Scientist: The target is a virulence protein from Bacteroidales, possibly one domain of it: MSRGIITISETDAVTMPTAPVWMMQFEIADLFGVFSCNVRKAIRAIYKNNELNEADTMRYIRQPDGISYDVYNLELVIAIAFRICSKESALFRRFIINEISTTKRETPVTLFVSCGRSNNRWYS

The starting binder is a nanobody, numbered sequentially along its chain: ELQLVESGGGLVQAGGSLTVSCAASGRPISTYYMAWSRQAPGKERELVAGISPRGRTRYADTVKGRFTISRDNAKNTLYLQMNSLKPEDTAMYYCAAFDGSRRYDDDNIDYWGQGTQVTVSG

Structure prediction before any mutation:
Amino acid sequence: MSRGIITISETDAVTMPTAPVWMMQFEIADLFGVFSCNVRKAIRAIYKNNELNEADTMRYIRQPDGISYDVYNLELVIAIAFRICSKESALFRRFIINEISTTKRETPVTLFVSCGRSNNRWYS
Amino acid sequence: ELQLVESGGGLVQAGGSLTVSCAASGRPISTYYMAWSRQAPGKERELVAGISPRGRTRYADTVKGRFTISRDNAKNTLYLQMNSLKPEDTAMYYCAAFDGSRRYDDDNIDYWGQGTQVTVSG
């Protein structure tokens, strides 16, 4: 029911939704600050070159206006960001890279006392 | 089918203002990404303003701050308010609609009007 939509604020803050990302062409155009035709051209190129599979990255939804729209998942939105030259696409690309780097650096520090297993005494 | 008819063009002096309109029929414009394009003599057609179904607007750098795109879904009409007009704004202005409900690879997704002439004398 609810779709995740990514936005960039007037202060250049990227907001990731809590719901899974599924965005229409127009919503992607709004995100990256470009005309809708620029987004369509990128989508055509991505699928024509077999960079991503339609079945895995696109589906239909029915909106309250009674019209069904193609929606694109996060993987496709990220692929589009690398084909578009805009301030917003650059901000989004940097945000994604930073999130990946932060996640890798947030490894839990768990100290395991491994030496205690030399005698296989679990219940002592 | 969606049909688009522009009107409101004319002659205006530099520094003046003008509103062009695009009356749509056959389909509601509320679900389309609507845009204004222009073509000056000897130049390629360029997109100057767009408005998404959700009302978010975009402008080319050459018109930003001077032009305002808007629409009235009840009248099925798109508008372009042009202020602080310059001689380089002289062009044929075209209304366009992009149908996002069709597949990304459908070549018949775009609709265009016949245009309205705007001439800015300076």

Where do they meet?

Colleague: The binder's CDR1 and CDR2 loops cover target Phe26, Glu27, Asp30, Gly33, Phe35 and Ser36. CDR3 reaches helical target residues including Arg40, Arg44, Tyr47 and Glu54. All structures and outcomes here are computed, with nothing measured in a lab.

Scientist: The starting design is our reference. Binder Tyr33, in CDR1, rests against target Phe35 and Ser36. Would p.Tyr33Ile help or hurt the interaction?

Colleague: It is predicted to hurt. The variant cannot be placed reliably, but branched isoleucine may fit this surface less well than a flat ring.

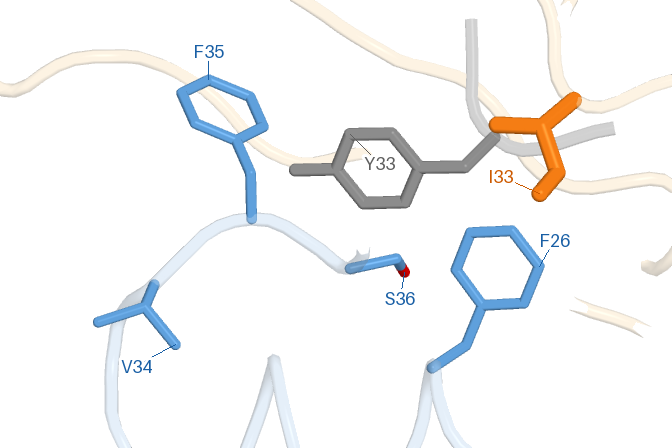
Substitution p.Tyr33Ile, with the old side chain gray, the new one orange, and target Phe26, Val34, Phe35 and Ser36 blue. Dashes in these pictures mark polar contacts in a single prediction; the text follows the consensus of the predictions, so the two can differ.

Scientist: Binder Phe98, in CDR3, grazes target Arg40. Does p.Phe98Lys gain or lose affinity?

Colleague: It loses much predicted affinity, and its placement is uncertain. The ring may support the loop, and lysine could repel that arginine.

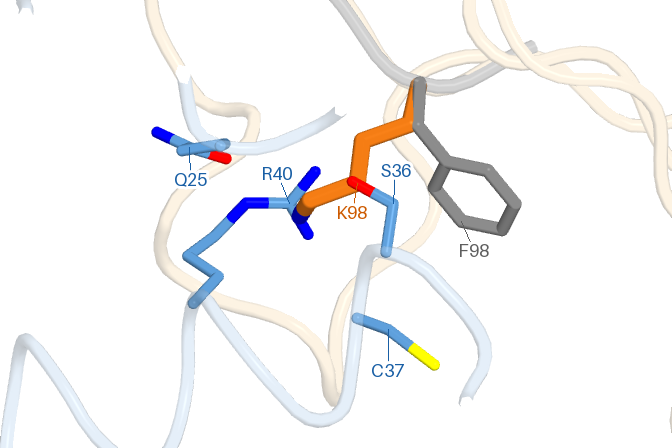
Substitution p.Phe98Lys with target Gln25, Ser36, Cys37 and Arg40.

Scientist: Binder Thr31, in CDR1, just reaches target Ile67. Is binding with p.Thr31Glu tighter, looser or the same?

Colleague: About the same, as modelled. Glutamate lies more fully against Ile67, but a charged group probably gains little from a hydrophobic neighbour. The reference stands.

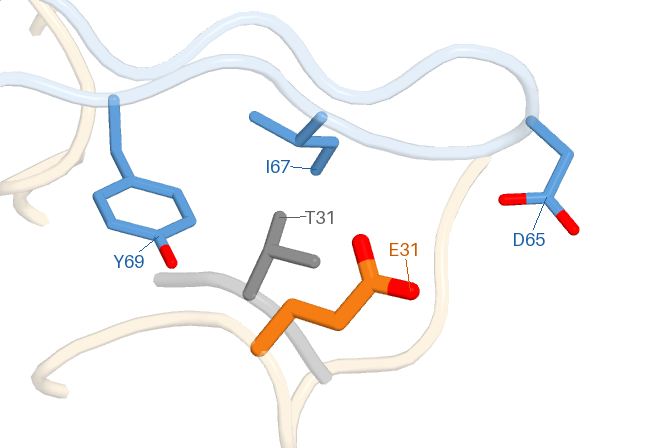
Substitution p.Thr31Glu with target Asp65, Ile67 and Tyr69.

Scientist: Binder Tyr33 meets target Phe35 and Ser36, while CDR2's Arg58 meets target Gly33 and Phe35. Does p.Tyr33Met + p.Arg58Ser make a weaker binder?

Colleague: Yes, weaker in the prediction, with no dependable arrangement. Both substitutions could reduce packing around Phe35, though their effects cannot be separated.

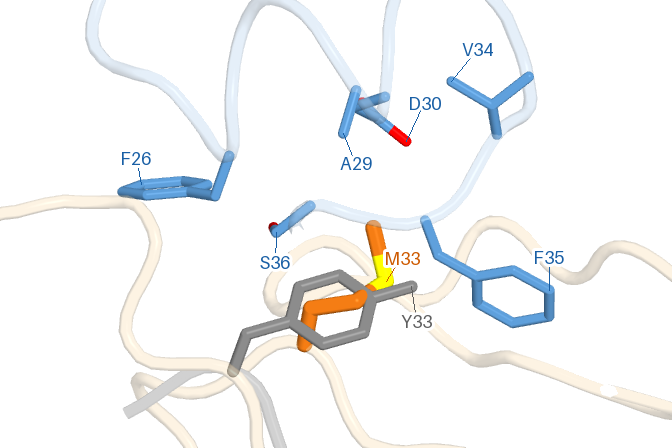
Substitution p.Tyr33Met with target Phe26, Phe35 and Ser36.

Scientist: In CDR2, Arg56 lies against target Asp30, and binder Arg58 against target Gly33 and Phe35. What is the effect of p.Arg56His + p.Arg58Trp?

Colleague: Strongly negative for predicted binding. The new contacts are uncertain. Tryptophan may be too bulky here, but this trial isolates neither substitution.

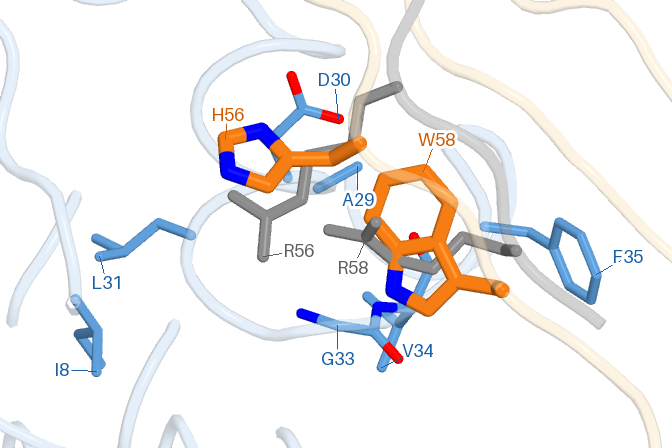
Substitutions p.Arg56His + p.Arg58Trp with target Asp30, Gly33 and Phe35.

Scientist: CDR3's Tyr104 nestles among target Ile43, Arg44, Tyr47, Glu54 and Met58, hydrogen bonding to Glu54 and, through its backbone, Arg44. Keep or toss p.Tyr104Phe?

Colleague: Either, since computed binding hardly changes, and the reference retains tyrosine. Phenylalanine has no consistent contact. Binder Arg103 and Asp107 also lose their salt bridges, and binder Ile109 leaves target Arg40. These losses don't explain the neutral result.

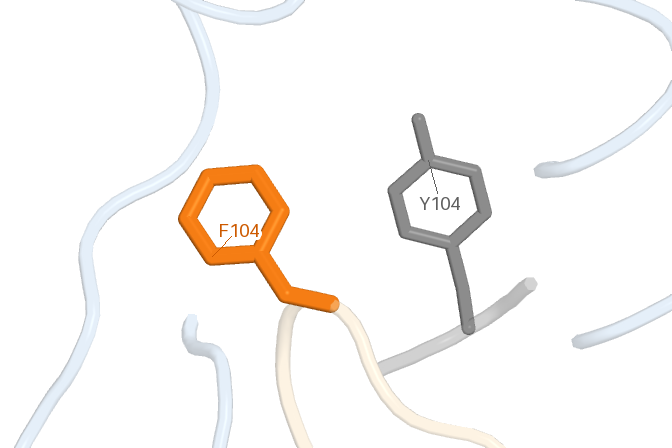
Substitution p.Tyr104Phe, with no target residue near enough to draw.

Scientist: Binder Arg58 touches target Gly33 and Phe35. Would p.Arg58Ile help or hurt?

Colleague: It is predicted to help, and becomes the reference. Isoleucine keeps both contacts and adds target Val34, so a compact hydrophobic side chain seems to suit this loop. Binder Arg56 gains a hydrogen bond to target Asp30's backbone and a salt bridge to target Glu88, while binder Asp110 loses its bridge to target Arg40.

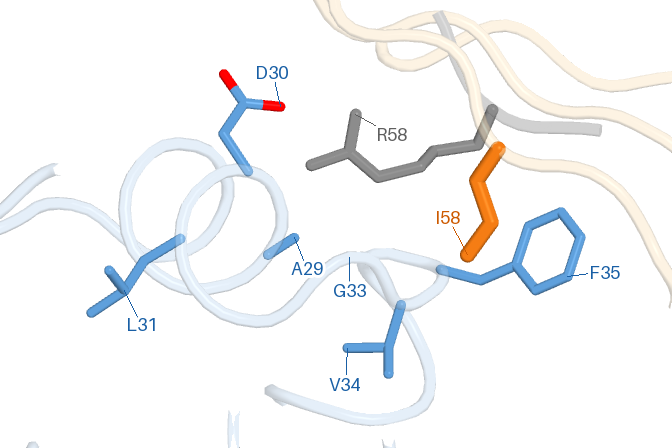
Substitution p.Arg58Ile with target Gly33, Val34 and Phe35.

Scientist: CDR2's Ser52 hydrogen bonds to target Asp30. Binder Arg54 touches target Phe26 and forms a salt bridge with Glu27, near the target's like-charged Arg3. Does p.Ser52Lys + p.Arg54Phe gain or lose affinity?

Colleague: A large loss is predicted, and no convincing complex emerges. Removing two polar partners of acidic residues is a plausible cause, though either substitution could dominate.

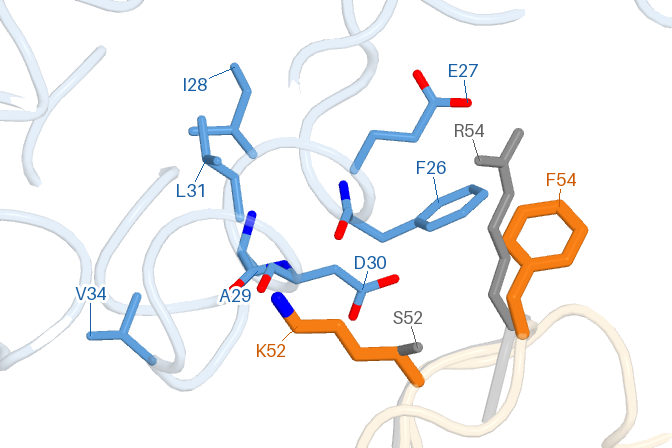
Substitutions p.Ser52Lys + p.Arg54Phe with target Phe26, Glu27 and Asp30.

Scientist: CDR2's Pro53 sits against target Phe26. What is the verdict on p.Pro53Asn?

Colleague: Much looser predicted binding. Asparagine still touches Phe26, so the contacts don't explain it. Proline's rigidity may shape the loop.

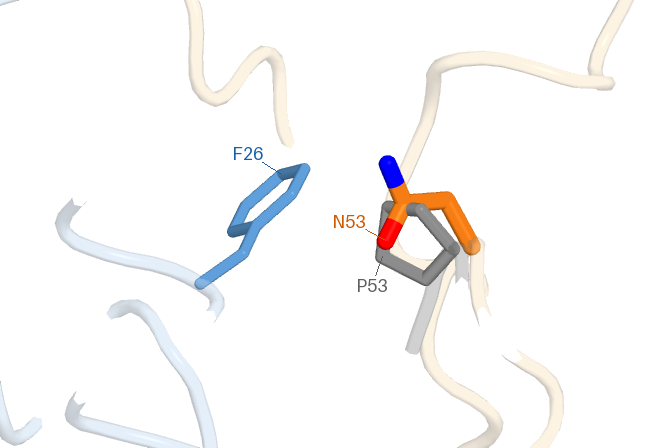
Substitution p.Pro53Asn with target Phe26.

Scientist: At that same contact with target Phe26, does p.Pro53Tyr weaken binding?

Colleague: Yes, greatly, as modelled. Tyrosine keeps the contact, but binder Tyr33 and Arg54 lose packing against target Phe35 and Glu27, respectively. Both replacements suggest that proline's geometry matters.

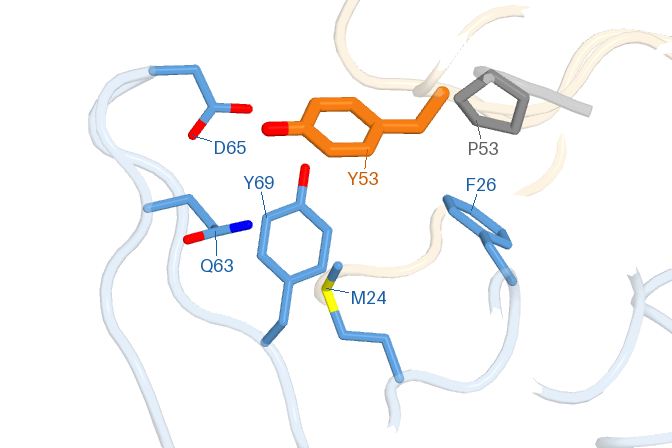
Substitution p.Pro53Tyr with target Met24, Phe26 and Tyr69.

Scientist: The backbone of CDR3's Asp106 hydrogen bonds to target Arg44. What is the effect of p.Asp106Ser?

Colleague: Positive for predicted binding, making this the reference. Serine has no stable contact itself, but binder Phe98 now meets target Cys37, and binder Asp110 regains its bridge to target Arg40. The loop may settle better with one less negative charge.

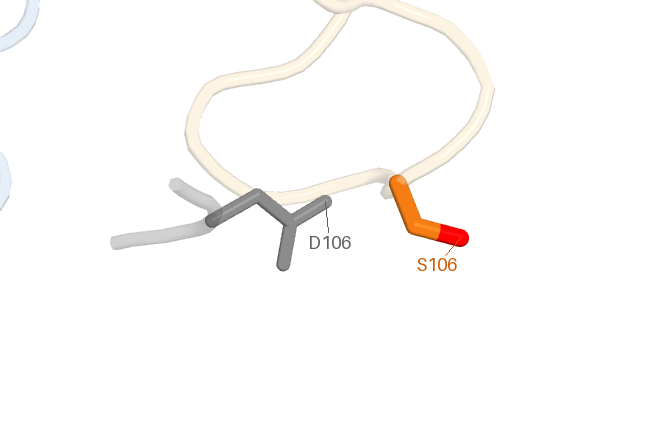
Substitution p.Asp106Ser, with no target residue near enough to draw.

Scientist: CDR2's Gly50 brushes target Phe35, and CDR3's Asp99 brushes target Arg40. Keep or toss p.Gly50Arg + p.Asp99Ser?

Colleague: Toss, as predicted binding worsens sharply. With no trustworthy placement, I can only suggest that arginine crowds Phe35 or that serine sacrifices an attraction to Arg40.

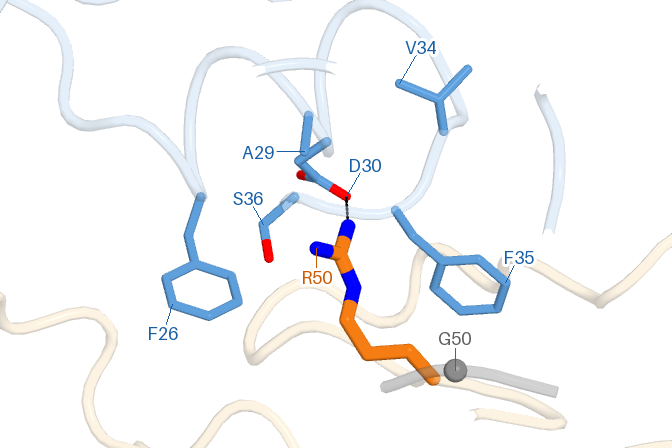
Substitution p.Gly50Arg with target Asp30, Val34 and Phe35.

Scientist: In this reference's CDR3, Gly100 skims target Gln25, and binder Tyr104 only lightly touches target Arg44, Glu54 and Met58. Would p.Gly100Lys + p.Tyr104Phe help or hurt?

Colleague: It is expected to hurt badly, and the contacts are unresolved. Phenylalanine alone is neutral in the starting design, which casts suspicion on lysine, but the background differs.

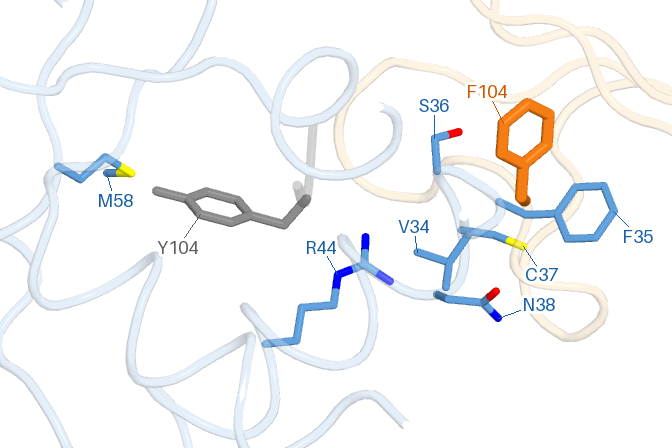
Substitution p.Tyr104Phe with target Phe35, Cys37, Arg44 and Met58.

Scientist: Binder Arg56 touches target Asp30, bonds to its backbone and pairs with target Glu88, while binder Gly100 skims target Gln25. Does p.Arg56His + p.Gly100Asp gain or lose affinity?

Colleague: It gains predicted affinity, and both substitutions enter the reference. Histidine retains only the packing against Asp30. Aspartate settles against Gln25 and hydrogen bonds to target Ser36 and the backbone of target Phe26, while binder Phe98 leaves target Cys37. The new bonds may anchor CDR3, but the credit belongs to the pair.

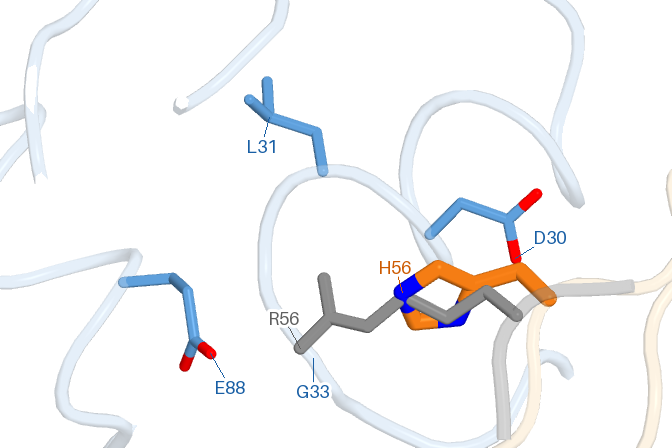
Substitution p.Arg56His with target Asp30, Leu31, Gly33 and Glu88.

Scientist: Binder Ile58 covers target Gly33, Val34 and Phe35. Is the reversal p.Ile58Arg tighter, looser or the same?

Colleague: Far looser, by prediction. Arginine touches the same residues. Binder His56 and Asp100 even gain hydrogen bonds, and binder Arg102 reaches target Tyr60, though binder Ile109 leaves target Arg40. Contacts alone explain little here, but holding a charge against this hydrophobic patch is probably costly.

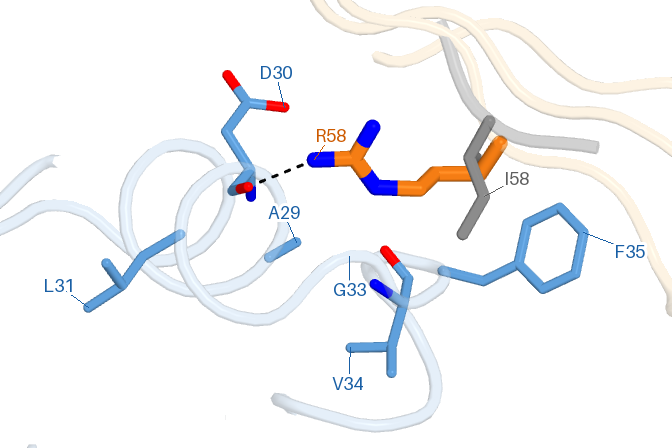
Substitution p.Ile58Arg with target Gly33, Val34 and Phe35.

Scientist: In the current reference, binder Ser106 hydrogen bonds through its backbone to target Arg44. Does p.Ser106Trp make a weaker binder?

Colleague: Yes, much weaker as computed. Tryptophan keeps that bond and lies against target Ile43, Arg44 and Tyr47, while binder Tyr104 loses its hold on Ile43 and Arg44. The two aromatic side chains probably compete for one surface.

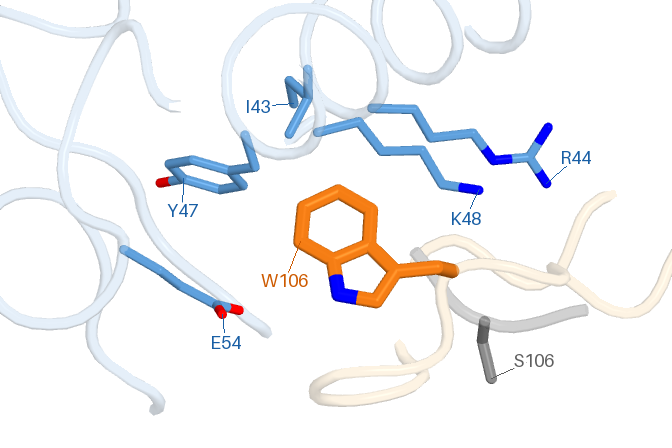
Substitution p.Ser106Trp with target Ile43, Arg44 and Tyr47.

Scientist: Which design is best overall?

Colleague: The one carrying p.Arg56His + p.Arg58Ile + p.Gly100Asp + p.Asp106Ser. Its interface is confidently modelled, and its predicted binding is far better than the start's: ELQLVESGGGLVQAGGSLTVSCAASGRPISTYYMAWSRQAPGKERELVAGISPRGHTIYADTVKGRFTISRDNAKNTLYLQMNSLKPEDTAMYYCAAFDDSRRYDSDNIDYWGQGTQVTVSG

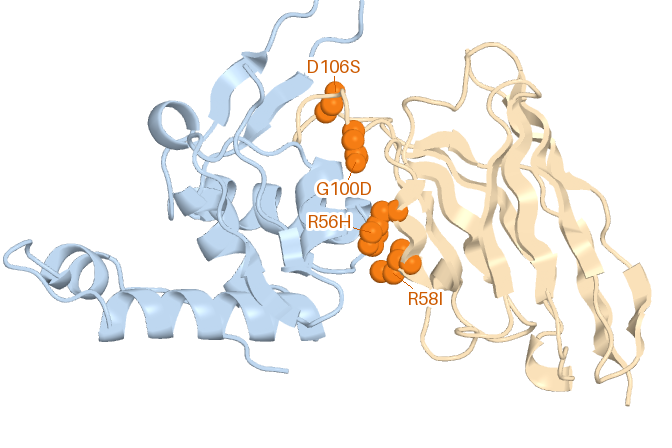
The whole final complex, with the target pale blue, the binder pale orange and the substituted side chains as orange spheres.

Scientist: What does this target want from a binder?

Colleague: The predictions favor hydrophobic cover around target Phe35, from compact Ile58, aromatic Tyr33 and framework Leu47 on the binder. In CDR2, they favor keeping Pro53 against target Phe26, with Ser52 and Arg54 as polar partners for target Asp30 and Glu27. Binder His56 and Asp100 are favored together, the aspartate bonding to target Phe26 and Ser36. A small, neutral residue suits binder position 106, leaving the nearby helix to binder Tyr104, whose hydroxyl appears dispensable in the starting design.

They disfavor replacing binder Pro53, or putting arginine at 58, lysine at 98 or tryptophan at 106. Added contacts alone do not reliably improve predicted binding.